The binder covers a largely helical surface of a Death-on-curing family protein, where leucines, isoleucines and a phenylalanine lie among charged side chains, most of them lysines and arginines.

Target sequence: MIMLSIEDVLLIAKKLIERFGGTFGIRNKGLLESSLNNAFQTFDGEELYKTDVEKIAVISYSIIRNHPMIDGNKRLGISVLLILCKLNNIILEYTREEAVDLAVRIAEGSIDIEDVVEWIKKHEKK

Starting binder, a three-helix miniprotein of 63 residues: MEELTDEEIQELFERAREYFKERGEERKYLELQIDAIGYLVFEPDYEKAIKYIAKKFNEVFNN

Predicted structure:
């Protein structure tokens, strides 16, 4: 899987704040690091999240739910999802409203990681 | 005025990916994605977002 470094994620966060408002800053760097690293977690020598889609879903979900940035965690989480999909040749068809709605639903706690996986699969161009 | 379809945007990203990869500049491709995706998703004026994206790709390929 082609992955983003924490420095890449911070660059995304900074640009989104500069363009669309808020305060750029890290609230909890450890939570940002864990949001990226948990996707590659193993149990008994096997990856817990086996597919790229599952890993991308975990990363996006974790950024939004763990709230590692001062502002813009929803924007960051969905942007990271979309960029990781492009980097890993997962071609999505979606409206801007659908992407924003996904981020809002994650932040509200109304959906879980499995729902994010299904969202990606539903919008994947076959 | 140039209107880009979703398919044309995808093709432009793939061309840019190859362009920067051939030059060992994969970091610049990532920066292009970062600049573009925010506008594609969050810019309320979609026509303005498309014009921005077209401008960015022209800068890549004409420099």
């Amino acid at each position: 899987m082609i992955m983003l470094s924490i420095e890449d994620v911070l660059l995304i966060a900074k640009k989104l704040i500069e363009r669309f408002g808020g305060t750029f800053g890290i609230r909890n760097k450890g939570l940002l690091e864990s949001s990226l690293n948990n996707a590659f977690q193993t149990f008994d020598g096997e990856e817990l999240y086996k597919t790229d889609v599952e890993k991308i879903a975990v990363i996006s979900y974790s950024i939004i739910r763990n709230h590692p940035m001062i502002d813009g965690n929803k924007r960051l989480g969905i942007s990271v999802l979309l960029i990781l999909c492009k980097l890993n040749n997962i071609i999505l068809e979606y409206t801007r409203e659908e992407a924003v709605d996904l981020a809002v639903r994650i932040a509200e706690g109304s959906i879980d990681i499995e729902d994010v996986v299904e969202w990606i699969k539903k919008h994947e161009k076959k | 005025m140039e209107e880009l379809t979703d398919e044309e945007i995808q093709e432009l990203f793939e061309r840019a990916r190859e362009y920067f990869k051939e030059r060992g500049e994969e970091r610049k491709y990532l920066e292009l994605q970062i600049d573009a995706i925010g506008y594609l998703v969050f810019e309320p004026d979609y026509e303005k977002a498309i014009k921005y994206i077209a401008k960015k790709f022209n800068e890549v390929f004409n420099n």

All structures and binding effects here are computed rather than measured. Every substitution is in the binder, and each variant is compared with the parent sequence, meaning the best design so far.

Is binding enhanced by changing arginine 27 to tryptophan and isoleucine 34 to lysine?

Prediction: No, it is greatly diminished. In the parent's second helix, Arg27 forms a salt bridge with target Asp8, while Ile34 rests against target Leu11, Ile12 and Lys15. The variant cannot be placed reliably, but losing an ion pair and pushing a charge into a greasy patch could both hurt.

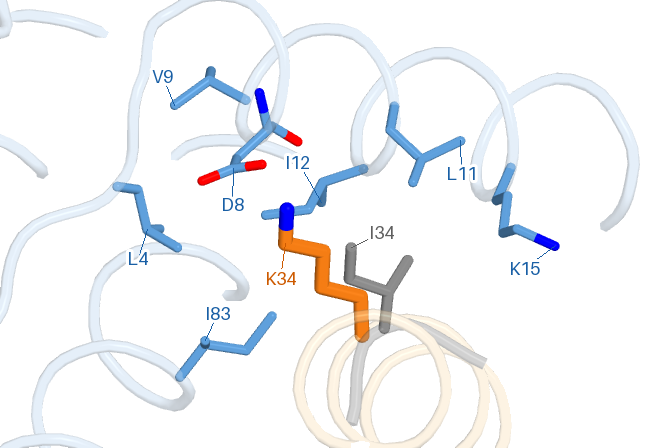
Isoleucine 34 to lysine, overlaid on the parent's pose, with the old side chain gray, the new one orange and target residues, including Leu11, Ile12 and Lys15, blue. Each close-up shows one of several predicted models, with close polar atoms joined by dashes; the text goes by what most predictions agree on, which may be fewer bonds.

Can you tell whether changing phenylalanine 42 to isoleucine and proline 44 to glutamate damages the interface?

Prediction: Yes, binding likely suffers badly. Phe42, ending the second helix, nestles among target Leu16, Phe20, Arg75 and Ile78, and Pro44 in the following loop grazes target Arg96. No dependable complex emerges. Isoleucine may fill the ring's space poorly, and removing proline may loosen the loop.

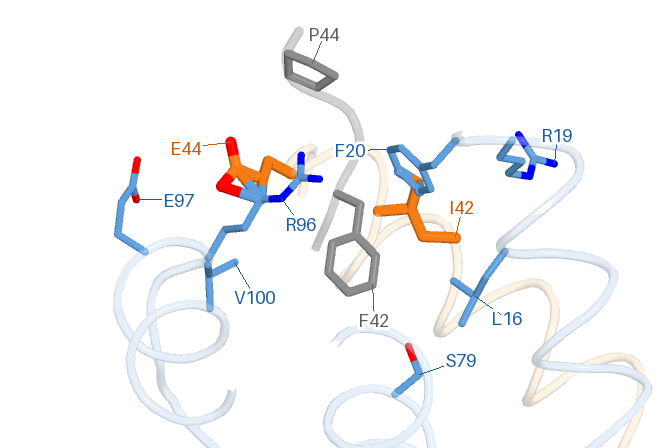
Phenylalanine 42 to isoleucine and proline 44 to glutamate, with target Leu16, Phe20 and Arg96.

Does the variant with tyrosine 39 to valine, valine 41 to alanine and glutamate 43 to isoleucine outperform the parent sequence?

Prediction: No, it underperforms by far. In the parent, target Arg19 makes a hydrogen bond with Tyr39 and a salt bridge with Glu43, while Val41 and Glu43 make backbone hydrogen bonds with target Arg96. The new arrangement is uncertain, but nonpolar side chains cannot supply either polar link to target Arg19.

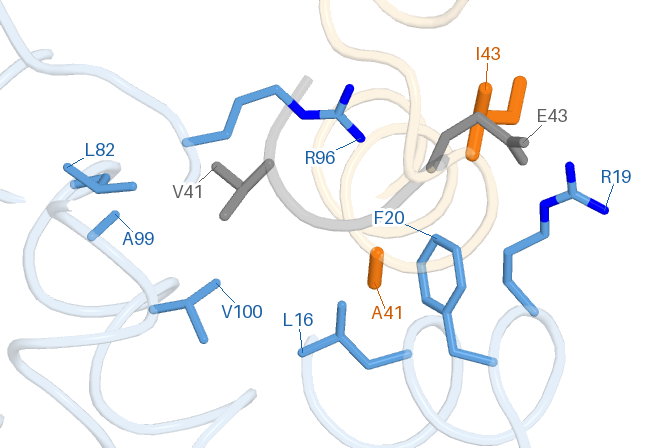
Valine 41 to alanine and glutamate 43 to isoleucine, overlaid on the parent's pose near target Arg19, Arg96 and Ala99.

Arginine 17 to valine with phenylalanine 42 to arginine: keep or toss?

Prediction: Toss; binding worsens sharply. The first helix gives up the side chain that hydrogen-bonds to target Asn89, and position 42 would bring a positive charge into a mostly hydrophobic pocket beside target Arg75. Either could be responsible, and there is no trustworthy structure to consult.

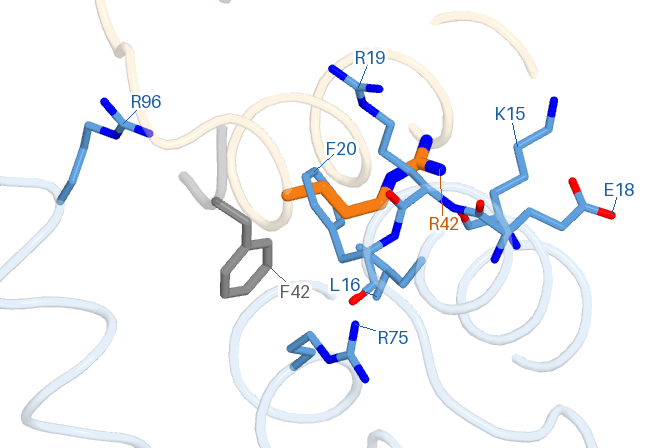
Phenylalanine 42 to arginine, overlaid on the parent's pose near target Leu16, Phe20 and Arg75.

Is binding enhanced by changing glycine 38 to leucine and valine 41 to lysine?

Prediction: No, it is much diminished. Gly38 brushes target Leu16 and Phe20, so leucine may lack room there. Lysine could in principle retain Val41's backbone bond to target Arg96, but adds length and charge. With the variant's position unresolved, crowding is only an inference.

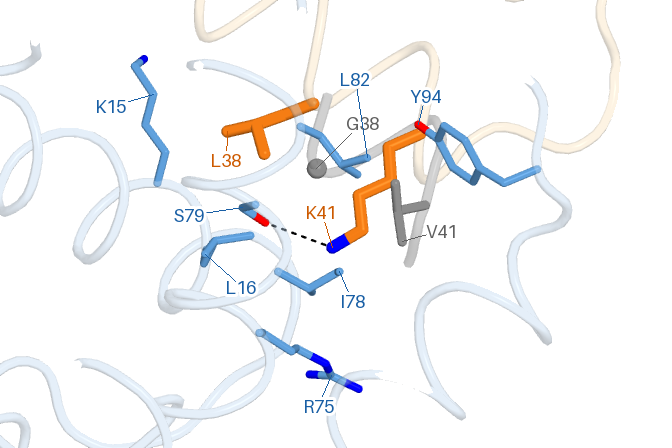
Glycine 38 to leucine and valine 41 to lysine, with target Leu16, Ile78 and Leu82.

Would changing arginine 27 to valine and glutamate 43 to glycine damage the interface?

Prediction: Yes, binding likely suffers. These substitutions remove the side chains that pair with target Asp8 and Arg19, respectively. Lost charge pairing and a floppier loop are plausible causes, though the bound geometry is unclear.

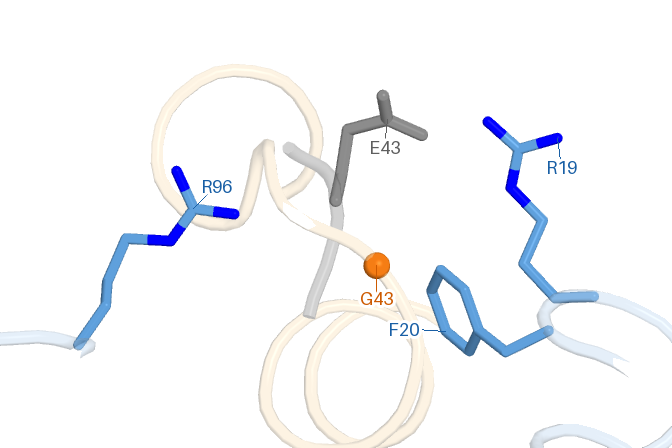
Glutamate 43 to glycine, overlaid on the parent's pose near target Arg19, Phe20 and Arg96.

Does the variant with glutamate 43 to aspartate and proline 44 to tyrosine outperform the parent sequence?

Prediction: No, it falls far behind. Aspartate keeps the charge but may be too short to reach target Arg19, while tyrosine replaces a rigid loop residue with a bulky one near target Arg96. No reliable structure is available to check either idea.

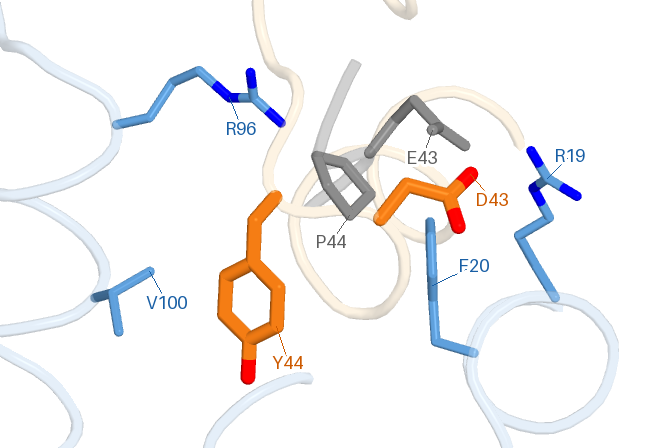
Glutamate 43 to aspartate and proline 44 to tyrosine, overlaid on the parent's pose near target Arg19 and Arg96.

Aspartate 6 to lysine with glutamine 33 to methionine: keep or toss?

Prediction: Keep; binding improves greatly. In the first helix, Asp6 has no steady partner, whereas Lys6 hydrogen-bonds to the backbone of target Tyr94. In the second, Gln33 lies against target Ile83, and Met33 extends that contact to target Lys86 and Leu87, suggesting that a flexible nonpolar chain suits this patch.

Elsewhere, Gln10 gains a hydrogen bond to target Lys86, while Leu40 and Glu43 lose their backbone bonds to target Arg96. Neither substitution can be credited alone, and both join the parent sequence.

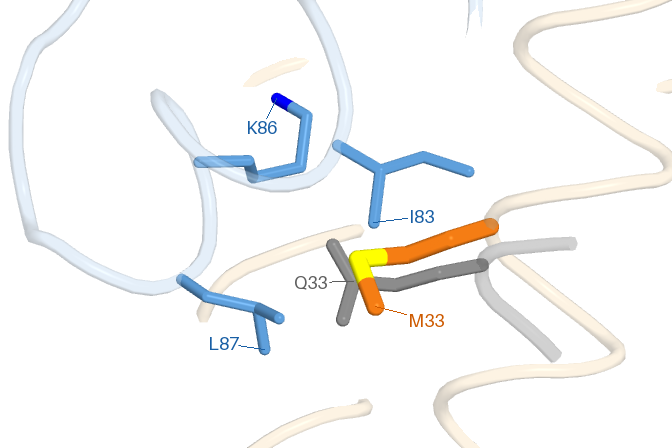
Glutamine 33 to methionine, with target Ile83, Lys86 and Leu87.

Is binding enhanced by changing glutamine 10 to methionine and valine 41 to lysine?

Prediction: No, it is strongly diminished. Methionine cannot reproduce Gln10's hydrogen bond to target Lys86. Val41 lightly contacts target Leu82, Tyr94, Arg96, Ala99 and Val100, a mostly nonpolar setting that probably disfavors lysine, although the variant's placement is uncertain.

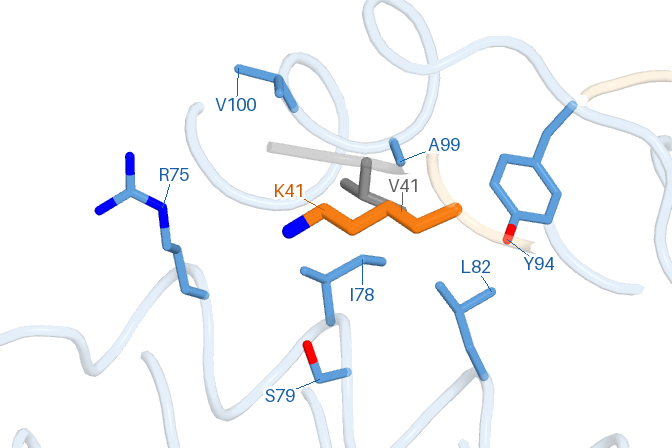
Valine 41 to lysine, with target Leu82, Tyr94, Ala99 and Val100.

Can you tell whether changing glutamate 2 to phenylalanine and glutamine 10 to glutamate damages the interface?

Prediction: No, it likely benefits binding. Glu10 turns the hydrogen bond with target Lys86 into a salt bridge and still leans on target Ile91. Position 2 has no lasting target contact before or after, so the charge pair is the likelier cause, though it is not tested alone. Both substitutions carry forward.

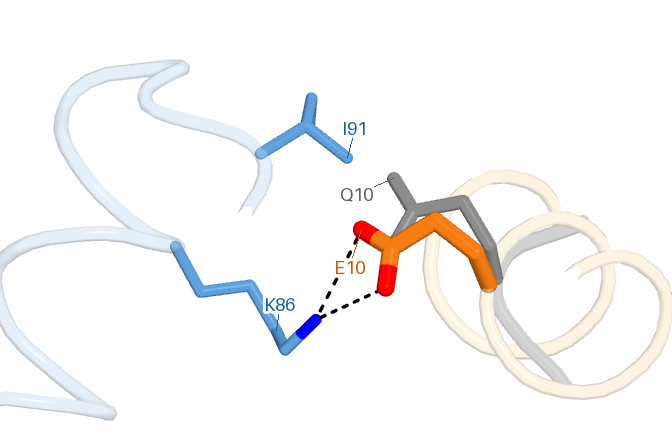
Glutamine 10 to glutamate, with target Lys86 and Ile91.

Does the variant with arginine 17 to alanine, glutamate 43 to arginine and lysine 56 to histidine outperform the parent sequence?

Prediction: No, it underperforms severely. Arg17 hydrogen-bonds to target Asn89 and the backbone of target Lys86 and Leu87, which alanine's side chain cannot do. Arg43 would add positive charge near target Arg96. These costs may outweigh any relief from removing the third helix's Lys56 near target Arg19, but no convincing complex is obtained.

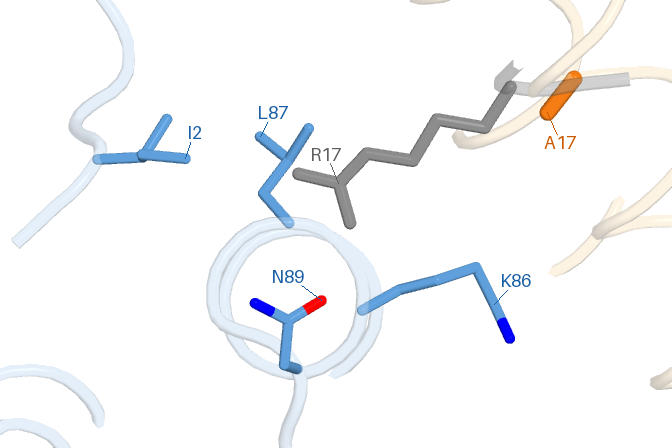
Arginine 17 to alanine, overlaid on the parent's pose near target Lys86, Leu87 and Asn89.

Methionine 1 to glutamine, alanine 36 to valine and glutamate 47 to lysine: keep or toss?

Prediction: Keep; binding improves. These positions, at the amino terminus and in the second and third helices, make no consistent target contact in either design, so contacts do not explain the gain. All three enter the parent sequence.

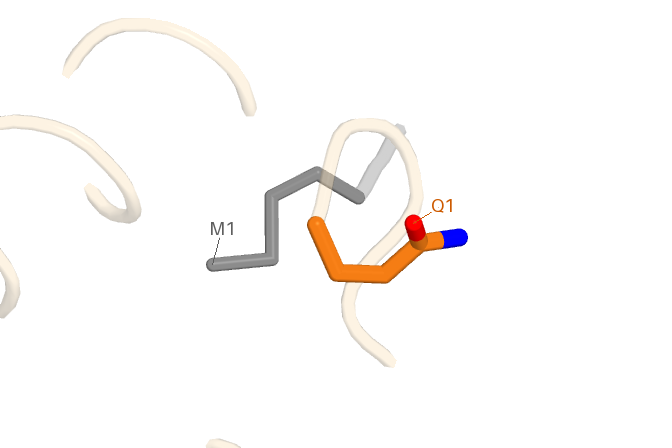
Methionine 1 to glutamine, with no target residue near enough to draw.

Is binding enhanced by changing arginine 17 to methionine, glutamate 31 to glutamine and isoleucine 34 to methionine?

Prediction: No, it is greatly diminished. Met17 loses the arginine's hold on target Lys86, Leu87 and Asn89, and Gln31 loses a faint contact with target Leu11 and Lys15. Met34 retains the isoleucine's partners and adds target Asp8, while nearby packing shifts. The missing hydrogen bonds at position 17 are a plausible cause, but the effects cannot be separated.

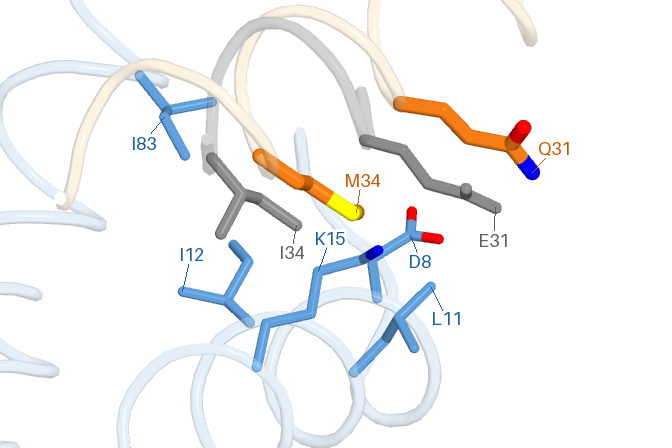
Isoleucine 34 to methionine and glutamate 31 to glutamine, with target Asp8, Leu11, Ile12 and Lys15.

Would changing glutamate 10 to histidine and phenylalanine 42 to asparagine damage the interface?

Prediction: Yes, binding likely suffers heavily. His10 only skims target Lys86, giving up the salt bridge. Asn42 still meets target Phe20 and Arg75 and hydrogen-bonds to target Ser79, but misses target Leu16 and Ile78. Arg17 also loses its bonds to the target backbone. The new polar contact apparently cannot repay these losses.

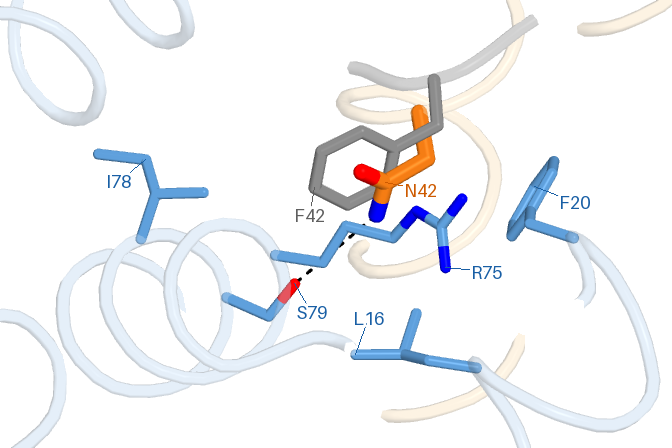
Phenylalanine 42 to asparagine, with target Leu16, Phe20, Arg75, Ile78 and Ser79.

Does the variant with aspartate 35 to glycine, phenylalanine 42 to arginine and proline 44 to glutamine outperform the parent sequence?

Prediction: No, it trails by a wide margin. Glycine removes Asp35's salt bridge to target Lys15 and may weaken the second helix. Arginine again replaces the pocket-filling ring, and the loop loses its proline near target Arg96. Without a credible bound structure, the blame cannot be divided.

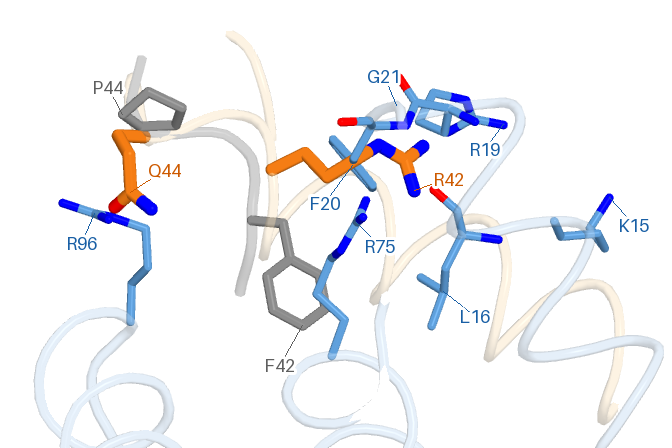
Phenylalanine 42 to arginine and proline 44 to glutamine, overlaid on the parent's pose near target Phe20, Arg75 and Arg96.

Aspartate 35 to glutamate, valine 36 to leucine and isoleucine 50 to lysine: keep or toss?

Prediction: Toss; binding worsens. Glu35 preserves the salt bridge to target Lys15, and positions 36 and 50 still have no steady target partner. Packing elsewhere shifts, with contacts lost at target Leu11, Ile12 and Ala99 and gained at target Leu4, Ser79 and Leu87. The binder's helices may settle differently, but the contacts offer no clear explanation.

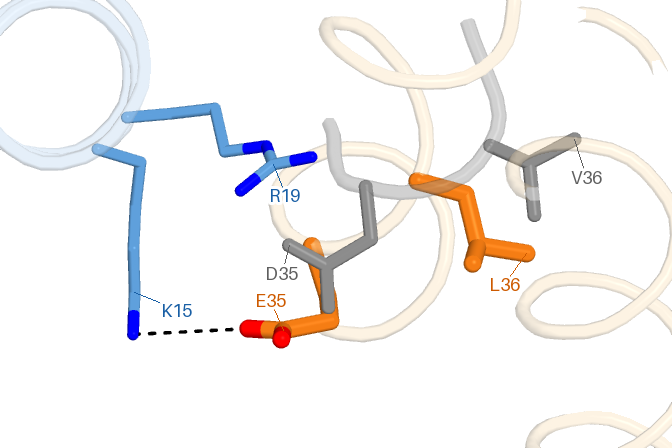
Aspartate 35 to glutamate and valine 36 to leucine, with target Lys15 and Arg19.

The best design overall carries Gln1, Phe2, Lys6, Glu10, Met33, Val36 and Lys47. Its interface is modelled with confidence, and it is predicted to bind far better than the starting binder.

Final sequence: QFELTKEEIEELFERAREYFKERGEERKYLELMIDVIGYLVFEPDYKKAIKYIAKKFNEVFNN

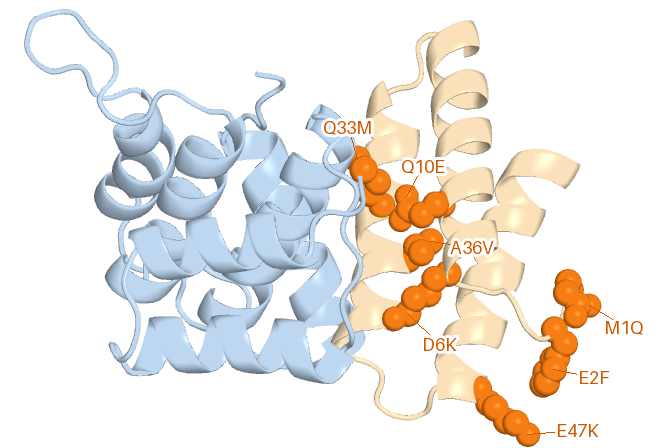
The whole final complex, with the target pale blue, the binder pale orange and side chains that differ from the start as orange spheres.

Against this target, the predictions favor a second helix with a hydrophobic face: Leu30 and Ile34 around target Ile12, Met33 and Ile37 around target Ile83, a compact Val41 by target Ala99, and an aromatic Phe42 among target Leu16, Phe20, Arg75 and Ile78.

Around that face, they favor matched polar partners. The binder's Glu10, Arg27 and Asp35 pair with target Lys86, Asp8 and Lys15, respectively. Its long hydrogen-bond donors Lys6 and Arg17 reach the target backbone, and its Tyr39 meets target Arg19.

Because substitutions always come in groups, the warnings are inferences. The predictions argue against replacing the binder's Phe42 or Arg17, putting lysine at 34 or 41, adding bulk at Gly38, or reworking the loop at Glu43 and Pro44.